# Fifteen variants of a minibinder against 5-formyltetrahydrofolate cyclo-ligase

The target is 5-formyltetrahydrofolate cyclo-ligase from Flavobacteriales.

Target sequence: MDKFTARKKYQTLRSKLSKNKILDLSIKIANNCLDLNIWSNENYHIYLSIDKKNEVDTKPIINILDGRQKNIIISKSDFKTYSLKNYLLNEDVILKENKYGIPEPINGIQINSDIIDVVFVPLLAYDSKGNRVGYGKGFYDRFLENLGSKTIKIGLSFFPPELLITNIDEKDIKLDYCVSPEKIFNFL

Starting binder sequence: MKSRRKKRFLKFFIALSESQLLDAFSKMTKKQLEKLKKLFKENKDDLGISDEKYEMIIQYLEIFAEEK

The predicted pose of the binder on its target:
Amino acid sequence: MDKFTARKKYQTLRSKLSKNKILDLSIKIANNCLDLNIWSNENYHIYLSIDKKNEVDTKPIINILDGRQKNIIISKSDFKTYSLKNYLLNEDVILKENKYGIPEPINGIQINSDIIDVVFVPLLAYDSKGNRVGYGKGFYDRFLENLGSKTIKIGLSFFPPELLITNIDEKDIKLDYCVSPEKIFNFL
Amino acid sequence: MKSRRKKRFLKFFIALSESQLLDAFSKMTKKQLEKLKKLFKENKDDLGISDEKYEMIIQYLEIFAEEK
Repeated sequence: MDKFTARKKYQTLRSKLSKNKILDLSIKIANNCLDLNIWSNENYHIYLSIDKKNEVDTKPIINILDGRQKNIIISKSDFKTYSLKNYLLNEDVILKENKYGIPEPINGIQINSDIIDVVFVPLLAYDSKGNRVGYGKGFYDRFLENLGSKTIKIGLSFFPPELLITNIDEKDIKLDYCVSPEKIFNFL
Repeated sequence: MKSRRKKRFLKFFIALSESQLLDAFSKMTKKQLEKLKKLFKENKDDLGISDEKYEMIIQYLEIFAEEK
């Protein structure tokens, strides 16, 4: 299945999920994350869900991270460079939606990506080799390139992987895991 | 509790290497640097930090705050 076809397929499948179904599946995904071998790490990057795009709701995972006293790092998009600026999440941080409906910090302490131990990666589709298909702007492709080689990369999806997605740039960084409501997929 | 989250916040900086601290402080405002310095001084005895690491952090906070 090519990248363009995969993008259309999973955009359509996500659009059919009700808000209640998204929440139920997102809680199952968060519960499955408990079985990952990641919890000795301190610094976790996680995206803030975009409701309009029917993304996996990351709030249950954020609650687990906070309850386990982990450092939580979130991002603000820089549309001049197509890059992510990373901020430490604490109780002083104010979140607002930008003009694209994307929740982002408007204040906080900016930090470098080299401190991140684990990253939760948004995607539309992924395959059995850990390739992923995003929204096409390259934000996460650039972000992942700047991470340390030991940083654990975890996709979140409502759906199982495709066998193979074609037309993937071979220099794009692969996932280590993807967590679905049914199981953890391991690409290592 | 407020003190647990405050402790976690300060421990984040304690765990950073010297180069990571310098990078983080270079991106902070004067107000943020002064607030962080105050929090470190108020909580020094509760952090389990060496005197050497504490003095390095305070010195860098003062240097960066003055440059702003």

Every structure and outcome below is computed, with binding judged by a model's interface score; nothing here has been measured.

## 1. Q32F

The starting design is the first incumbent. In its third helix, the side chain of binder residue Q32 hydrogen-bonds to the backbone of target residue G108. This variant puts phenylalanine there.

By the score, the variant is far inferior, and the incumbent stays. F32 rests against target I109 instead, and the hydrogen bond is gone. The likely reason is polarity: phenylalanine's side chain has nothing to hydrogen-bond with, so G108 loses its partner.

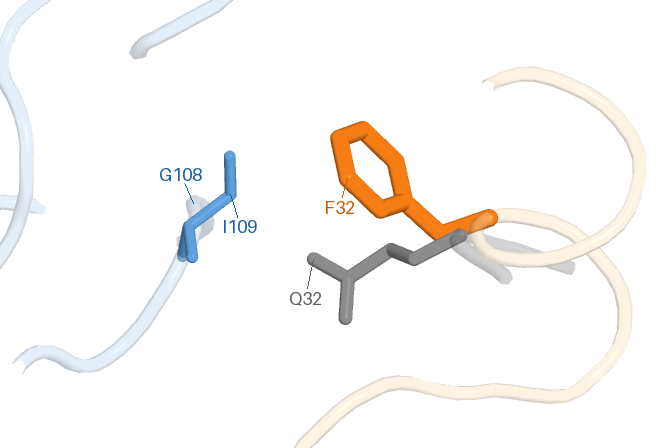
Close-up of Q32F with target residues G108 and I109; the old side chain is gray, the new one orange and the target's residues blue. These views use one predicted model apiece and draw its polar contacts as dashes; only those that persist from model to model count as bonds in the text.

## 2. Q20L/A24L/M28Y

Three replacements fall in and just after the binder's second helix. In the incumbent, Q20 lies against target I115, A24 only grazes Q110, and M28, in the loop that follows, covers I109.

The variant is a far poorer predicted binder, so the incumbent is unchanged. The model gives no placement worth trusting, and so no new contacts to read. Added bulk at 24 and 28 may crowd the interface, but the trial cannot separate the three replacements.

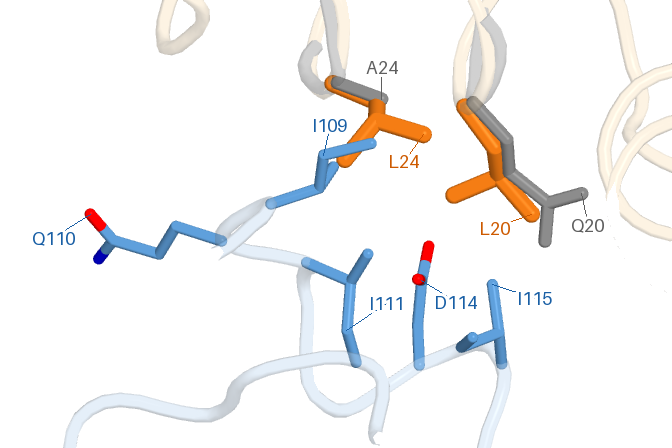
Close-up of Q20L and A24L, with the variant laid onto the earlier design's pose, near target residues I109, Q110, I111, D114 and I115.

## 3. F12N/D23T

F12, in the binder's first helix, touches four target residues: N71, L88, I111 and I115. D23, in the second helix, makes only slight contact with N112. Asparagine replaces the first and threonine the second.

The score places this variant far below the incumbent, which is kept. Again the predicted pose is too uncertain to interpret. A plausible reason is that polar asparagine is a poor match for a mostly greasy patch of leucine and isoleucines, although D23T may also contribute.

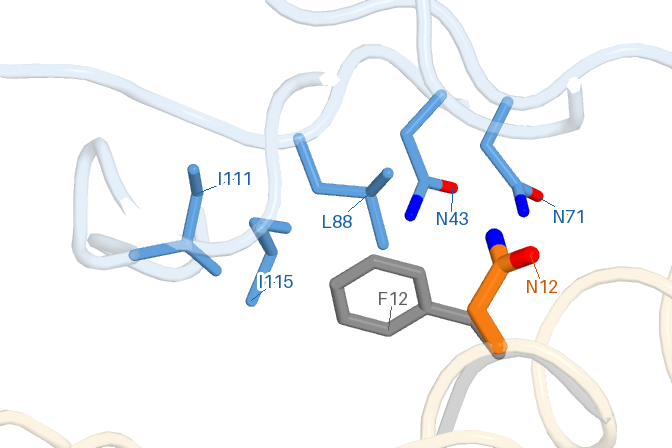
Close-up of F12N, with the variant laid onto the earlier design's pose, near target residues N43, N71, L88, I111 and I115.

## 4. K27Q

K27 sits in the binder's second helix, with its side chain against target Q110. Here a single replacement turns it into glutamine, which is polar but uncharged.

This variant is far inferior by the score and is not carried forward. Yet Q27 still lies against Q110, just as the lysine does. The listed contacts therefore do not explain the size of the drop.

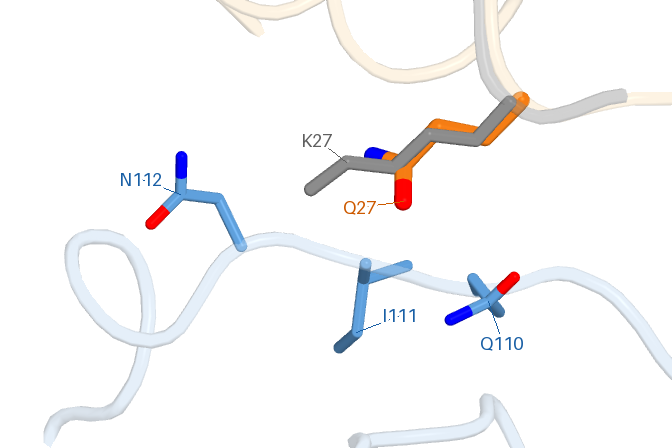
Close-up of K27Q with target residues Q110, I111 and N112.

## 5. R4I/Q20G

R4, near the start of the binder's first helix, lightly touches target Q69. Q20, in the second helix, leans on I115. Isoleucine takes the place of R4, and glycine that of Q20.

The result is a far poorer predicted binder, and the incumbent holds. No reliable pose comes with it. R4I trades a charged side chain for a greasy one beside polar Q69, which may hurt, but the two replacements cannot be told apart.

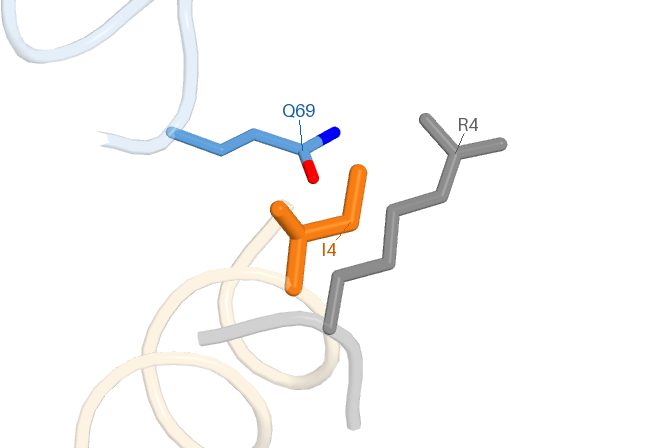
Close-up of R4I with target residue Q69.

## 6. F13M

F13, in the binder's first helix, presses its aromatic ring against target I109. Methionine, the replacement, is also greasy but has no ring.

By the score the variant is far inferior, leaving the incumbent in place. M13 keeps no lasting contact with the target. The loss of the aromatic ring is the likely cause, since the side chain remains hydrophobic.

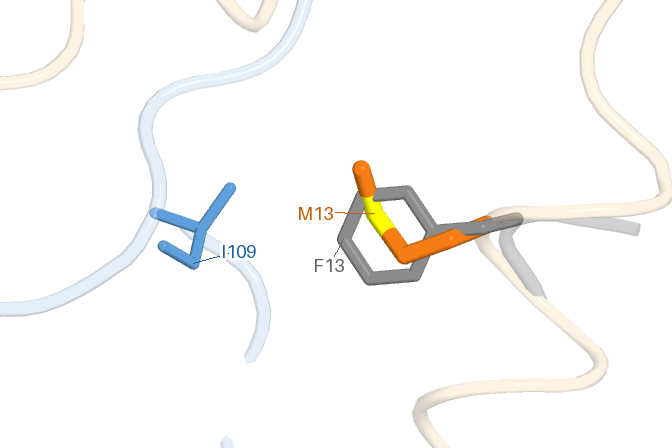
Close-up of F13M with target residue I109.

## 7. F13V

The same position is varied again, from the same incumbent. F13 still covers target I109, and this time the replacement is valine, which is smaller and also lacks a ring.

Here too the variant is a far poorer predicted binder, and F13 stays. The modelled pose is not dependable enough to describe. Valine probably offers too little surface to stand in for the phenylalanine.

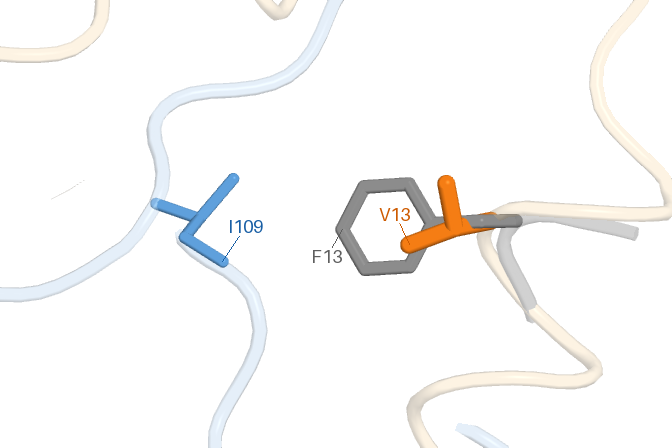
Close-up of F13V with target residue I109.

## 8. A24T/M56L

A24, in the binder's second helix, just reaches target Q110. M56, in the fourth helix, has no lasting contact with the target. They become threonine and leucine.

This variant is superior by the score and becomes the new incumbent, carrying both replacements forward. T24 now lightly touches I109, Q110 and I115, while L56 remains out of contact. Elsewhere, binder residue L16 settles against I115. Threonine's slightly larger side chain may help, but M56L could share the credit.

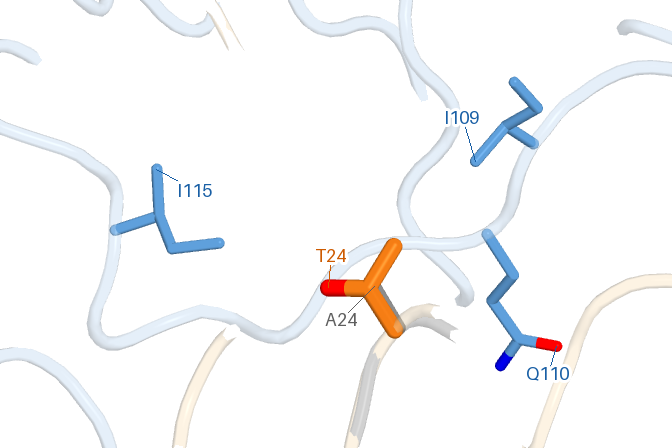
Close-up of A24T with target residues I109, Q110 and I115.

## 9. K27L

Position 27 returns, now in the new incumbent, where K27 still lies against target Q110. The replacement is leucine, greasy and uncharged.

The variant is neither superior nor inferior by the score, to any meaningful degree, so the incumbent stays. L27 touches I111 as well as Q110. Meanwhile binder R5 loses a salt bridge with E91, and binder D23 comes near D114, which is also negative. Greasy contact gained may be offset by these less favorable charges.

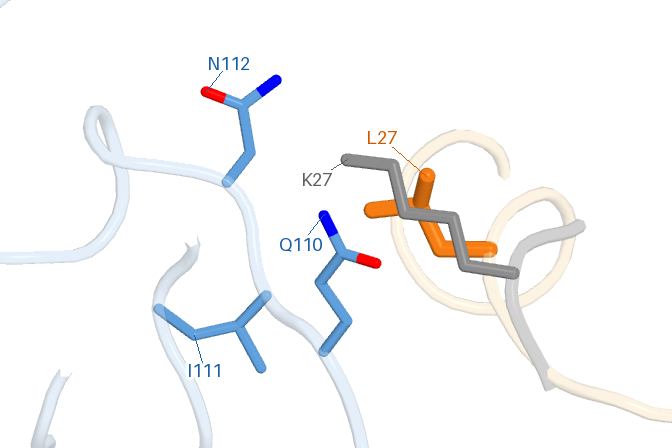
Close-up of K27L with target residues Q110, I111 and N112.

## 10. R4K/M28I/Q32K

In the incumbent, R4 lies along target Q69, M28 covers I109, and the side chain of Q32 hydrogen-bonds to the backbone of G108. Lysine, isoleucine and lysine replace them.

The score rates the variant far inferior, and none of the three is kept. K4 now only skims Q69, but I28 still covers I109 and K32 still hydrogen-bonds to the backbone of G108. Binder F9 even gains contact with N90. So much survives that the contacts do not account for the large drop.

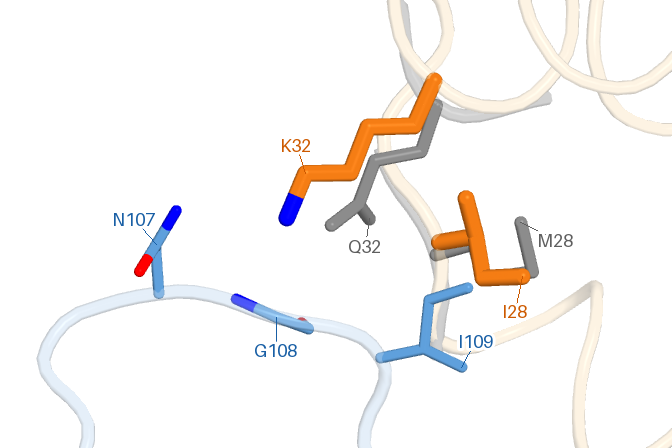
Close-up of Q32K and M28I with target residues N107, G108 and I109.

## 11. F12A/F13W

Two neighboring phenylalanines of the binder's first helix change together. F12 touches target N71, L88, I111 and I115, and F13 covers I109. Alanine replaces F12, and tryptophan replaces F13.

This is a far poorer predicted binder than the incumbent, which remains. The model offers no trustworthy pose. Alanine is probably too small to fill the space F12 occupies, but whether tryptophan alone would suit position 13 stays unknown.

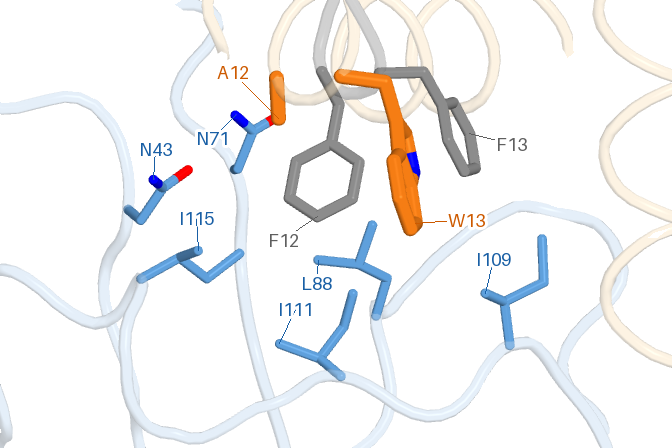
Close-up of F12A and F13W with target residues N43, N71, L88, I109, I111 and I115.

## 12. L22R

L22 lies in the binder's second helix but makes no lasting contact with the target. A single replacement gives it arginine's long, charged side chain.

The variant is superior by the score, so L22R joins A24T and M56L in the new incumbent. R22 does not settle on the target either, and binder Q20 actually loses its contact with I115. Nothing in the contacts explains the gain; perhaps a charged residue simply suits a position away from the interface better than a greasy one.

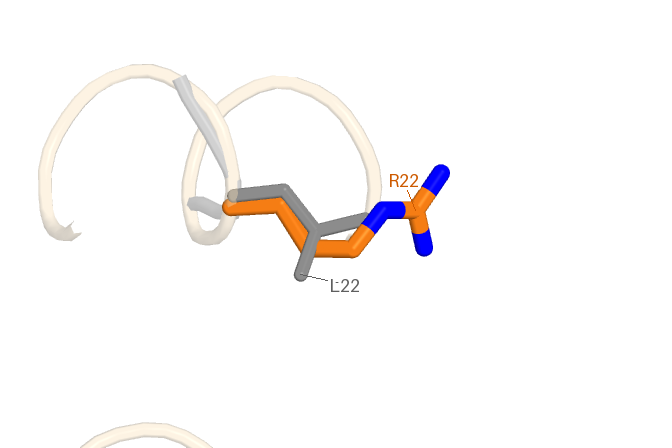
Close-up of L22R, with no target residue close enough to be drawn.

## 13. K2S/R5D/K27W

In the incumbent, K2, in the loop before the first helix, slightly touches target E91. R5, in the first helix, forms a salt bridge with D66, and K27 lies against Q110. Serine, aspartate and tryptophan replace them.

The combination is a better predicted binder, and all three replacements enter the incumbent. S2 hydrogen-bonds to E91 through both its backbone and its side chain. D5 touches N90 and E91 and hydrogen-bonds to the backbone of E91, despite sitting near that residue's matching negative charge. W27 spans Q110, I111 and N112, probably thanks to its size. Binder R8 also gains a hydrogen bond to the backbone of K70, Q20 touches I115 again, and Q32 now reaches I109. The trial does not show which replacement matters most.

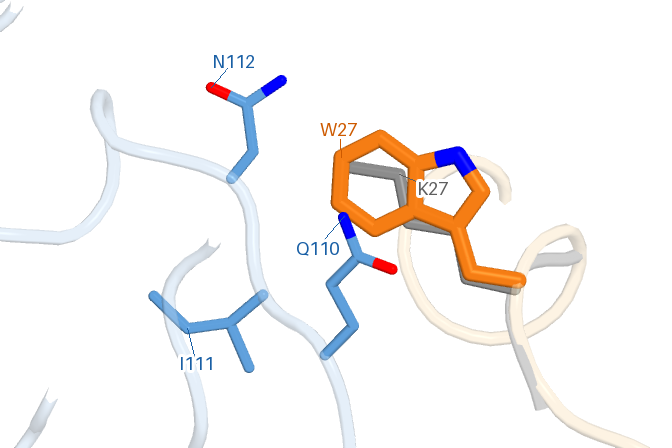
Close-up of K27W with target residues Q110, I111 and N112.

## 14. F9L/L16R/K35Y

F9, in the binder's first helix, touches target L88 and I109. L16, in the loop after it, rests on I115, and K35, in the third helix, forms a salt bridge with D92. Leucine, arginine and tyrosine take their places.

By the score this variant is plainly inferior, and the incumbent stands. L9 keeps I109 but loses L88, R16 still reaches I115, and Y35 has no lasting contact. Binder R8 loses its hydrogen bond to the backbone of D66, Q32 loses I109, and D5 now sits near D66, another negative charge. Uncharged tyrosine cannot replace lysine's pairing with D92, which may be part of the cause.

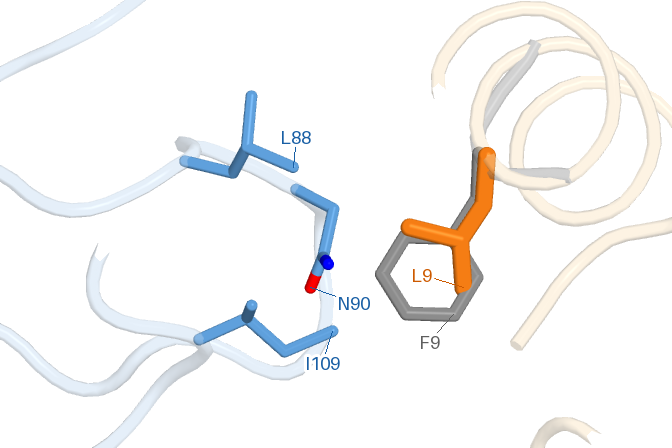
Close-up of F9L with target residues L88, N90 and I109.

## 15. D5N/M28F/K35G

D5 touches target N90 and E91 and hydrogen-bonds to the backbone of E91. M28 covers I109, and K35 pairs with D92. The replacements are asparagine, phenylalanine and glycine.

The variant is far inferior by the score, and the incumbent keeps its place. Its pose is too doubtful to yield contacts. Glycine has no side chain to pair with D92, a likely handicap, though the other two replacements may matter as much.

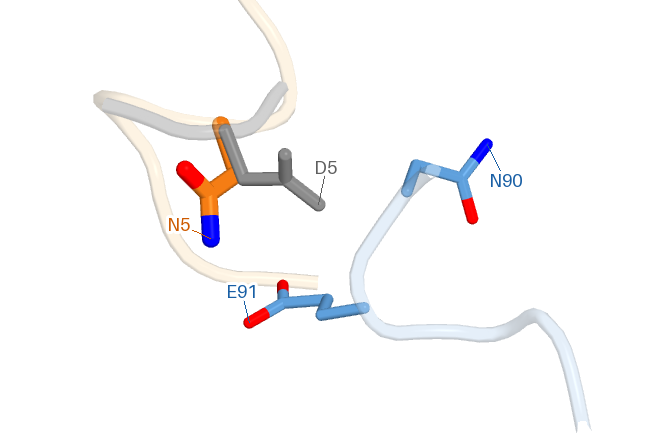
Close-up of D5N with target residues N90 and E91.

## The final design

The overall best is the incumbent formed in trial 13. It carries K2S, R5D, L22R, A24T, K27W and M56L, and is far superior to the starting design by the score.

Final binder sequence: MSSRDKKRFLKFFIALSESQLRDTFSWMTKKQLEKLKKLFKENKDDLGISDEKYELIIQYLEIFAEEK

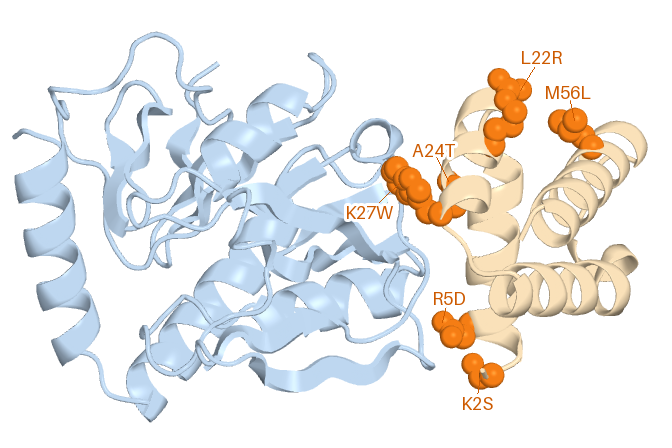
The whole final complex, with the target pale blue, the binder pale orange, and the side chains that differ from the start shown as orange spheres.

## What this target wants from a binder

The predictions favor a greasy, aromatic center on the binder's first helix. F13 has the clearest support: methionine and valine, each tried alone, are far inferior. F12 covers target N71, L88, I111 and I115, and the variants with asparagine or alanine there both fail, though each carries a second replacement. F9 adds contact with L88 and I109; leucine there appears only in an inferior trio.

Around that center, the predictions favor polar and charged partners. Q32 should keep a side chain that can hydrogen-bond to the backbone of G108: phenylalanine alone is far inferior, and lysine keeps the bond but fails in company. A positive charge at 35 suits D92, although both variants lacking it change other positions too. R8, never varied, pairs with D66. S2 and D5 serve the N90 and E91 edge in the best design, but neither is tested alone.

At position 27, glutamine is far inferior, leucine is about level with lysine, and tryptophan belongs to a superior trio, so a large greasy side chain looks acceptable and perhaps helpful. M28 is best left alone for now, since tyrosine, isoleucine and phenylalanine each appear only in far inferior groups. Away from the interface, L22R shows that a replacement can improve the prediction without touching the target.

The things to avoid are shrinking or removing the aromatic residues at 12 and 13, and giving up the hydrogen bond to G108.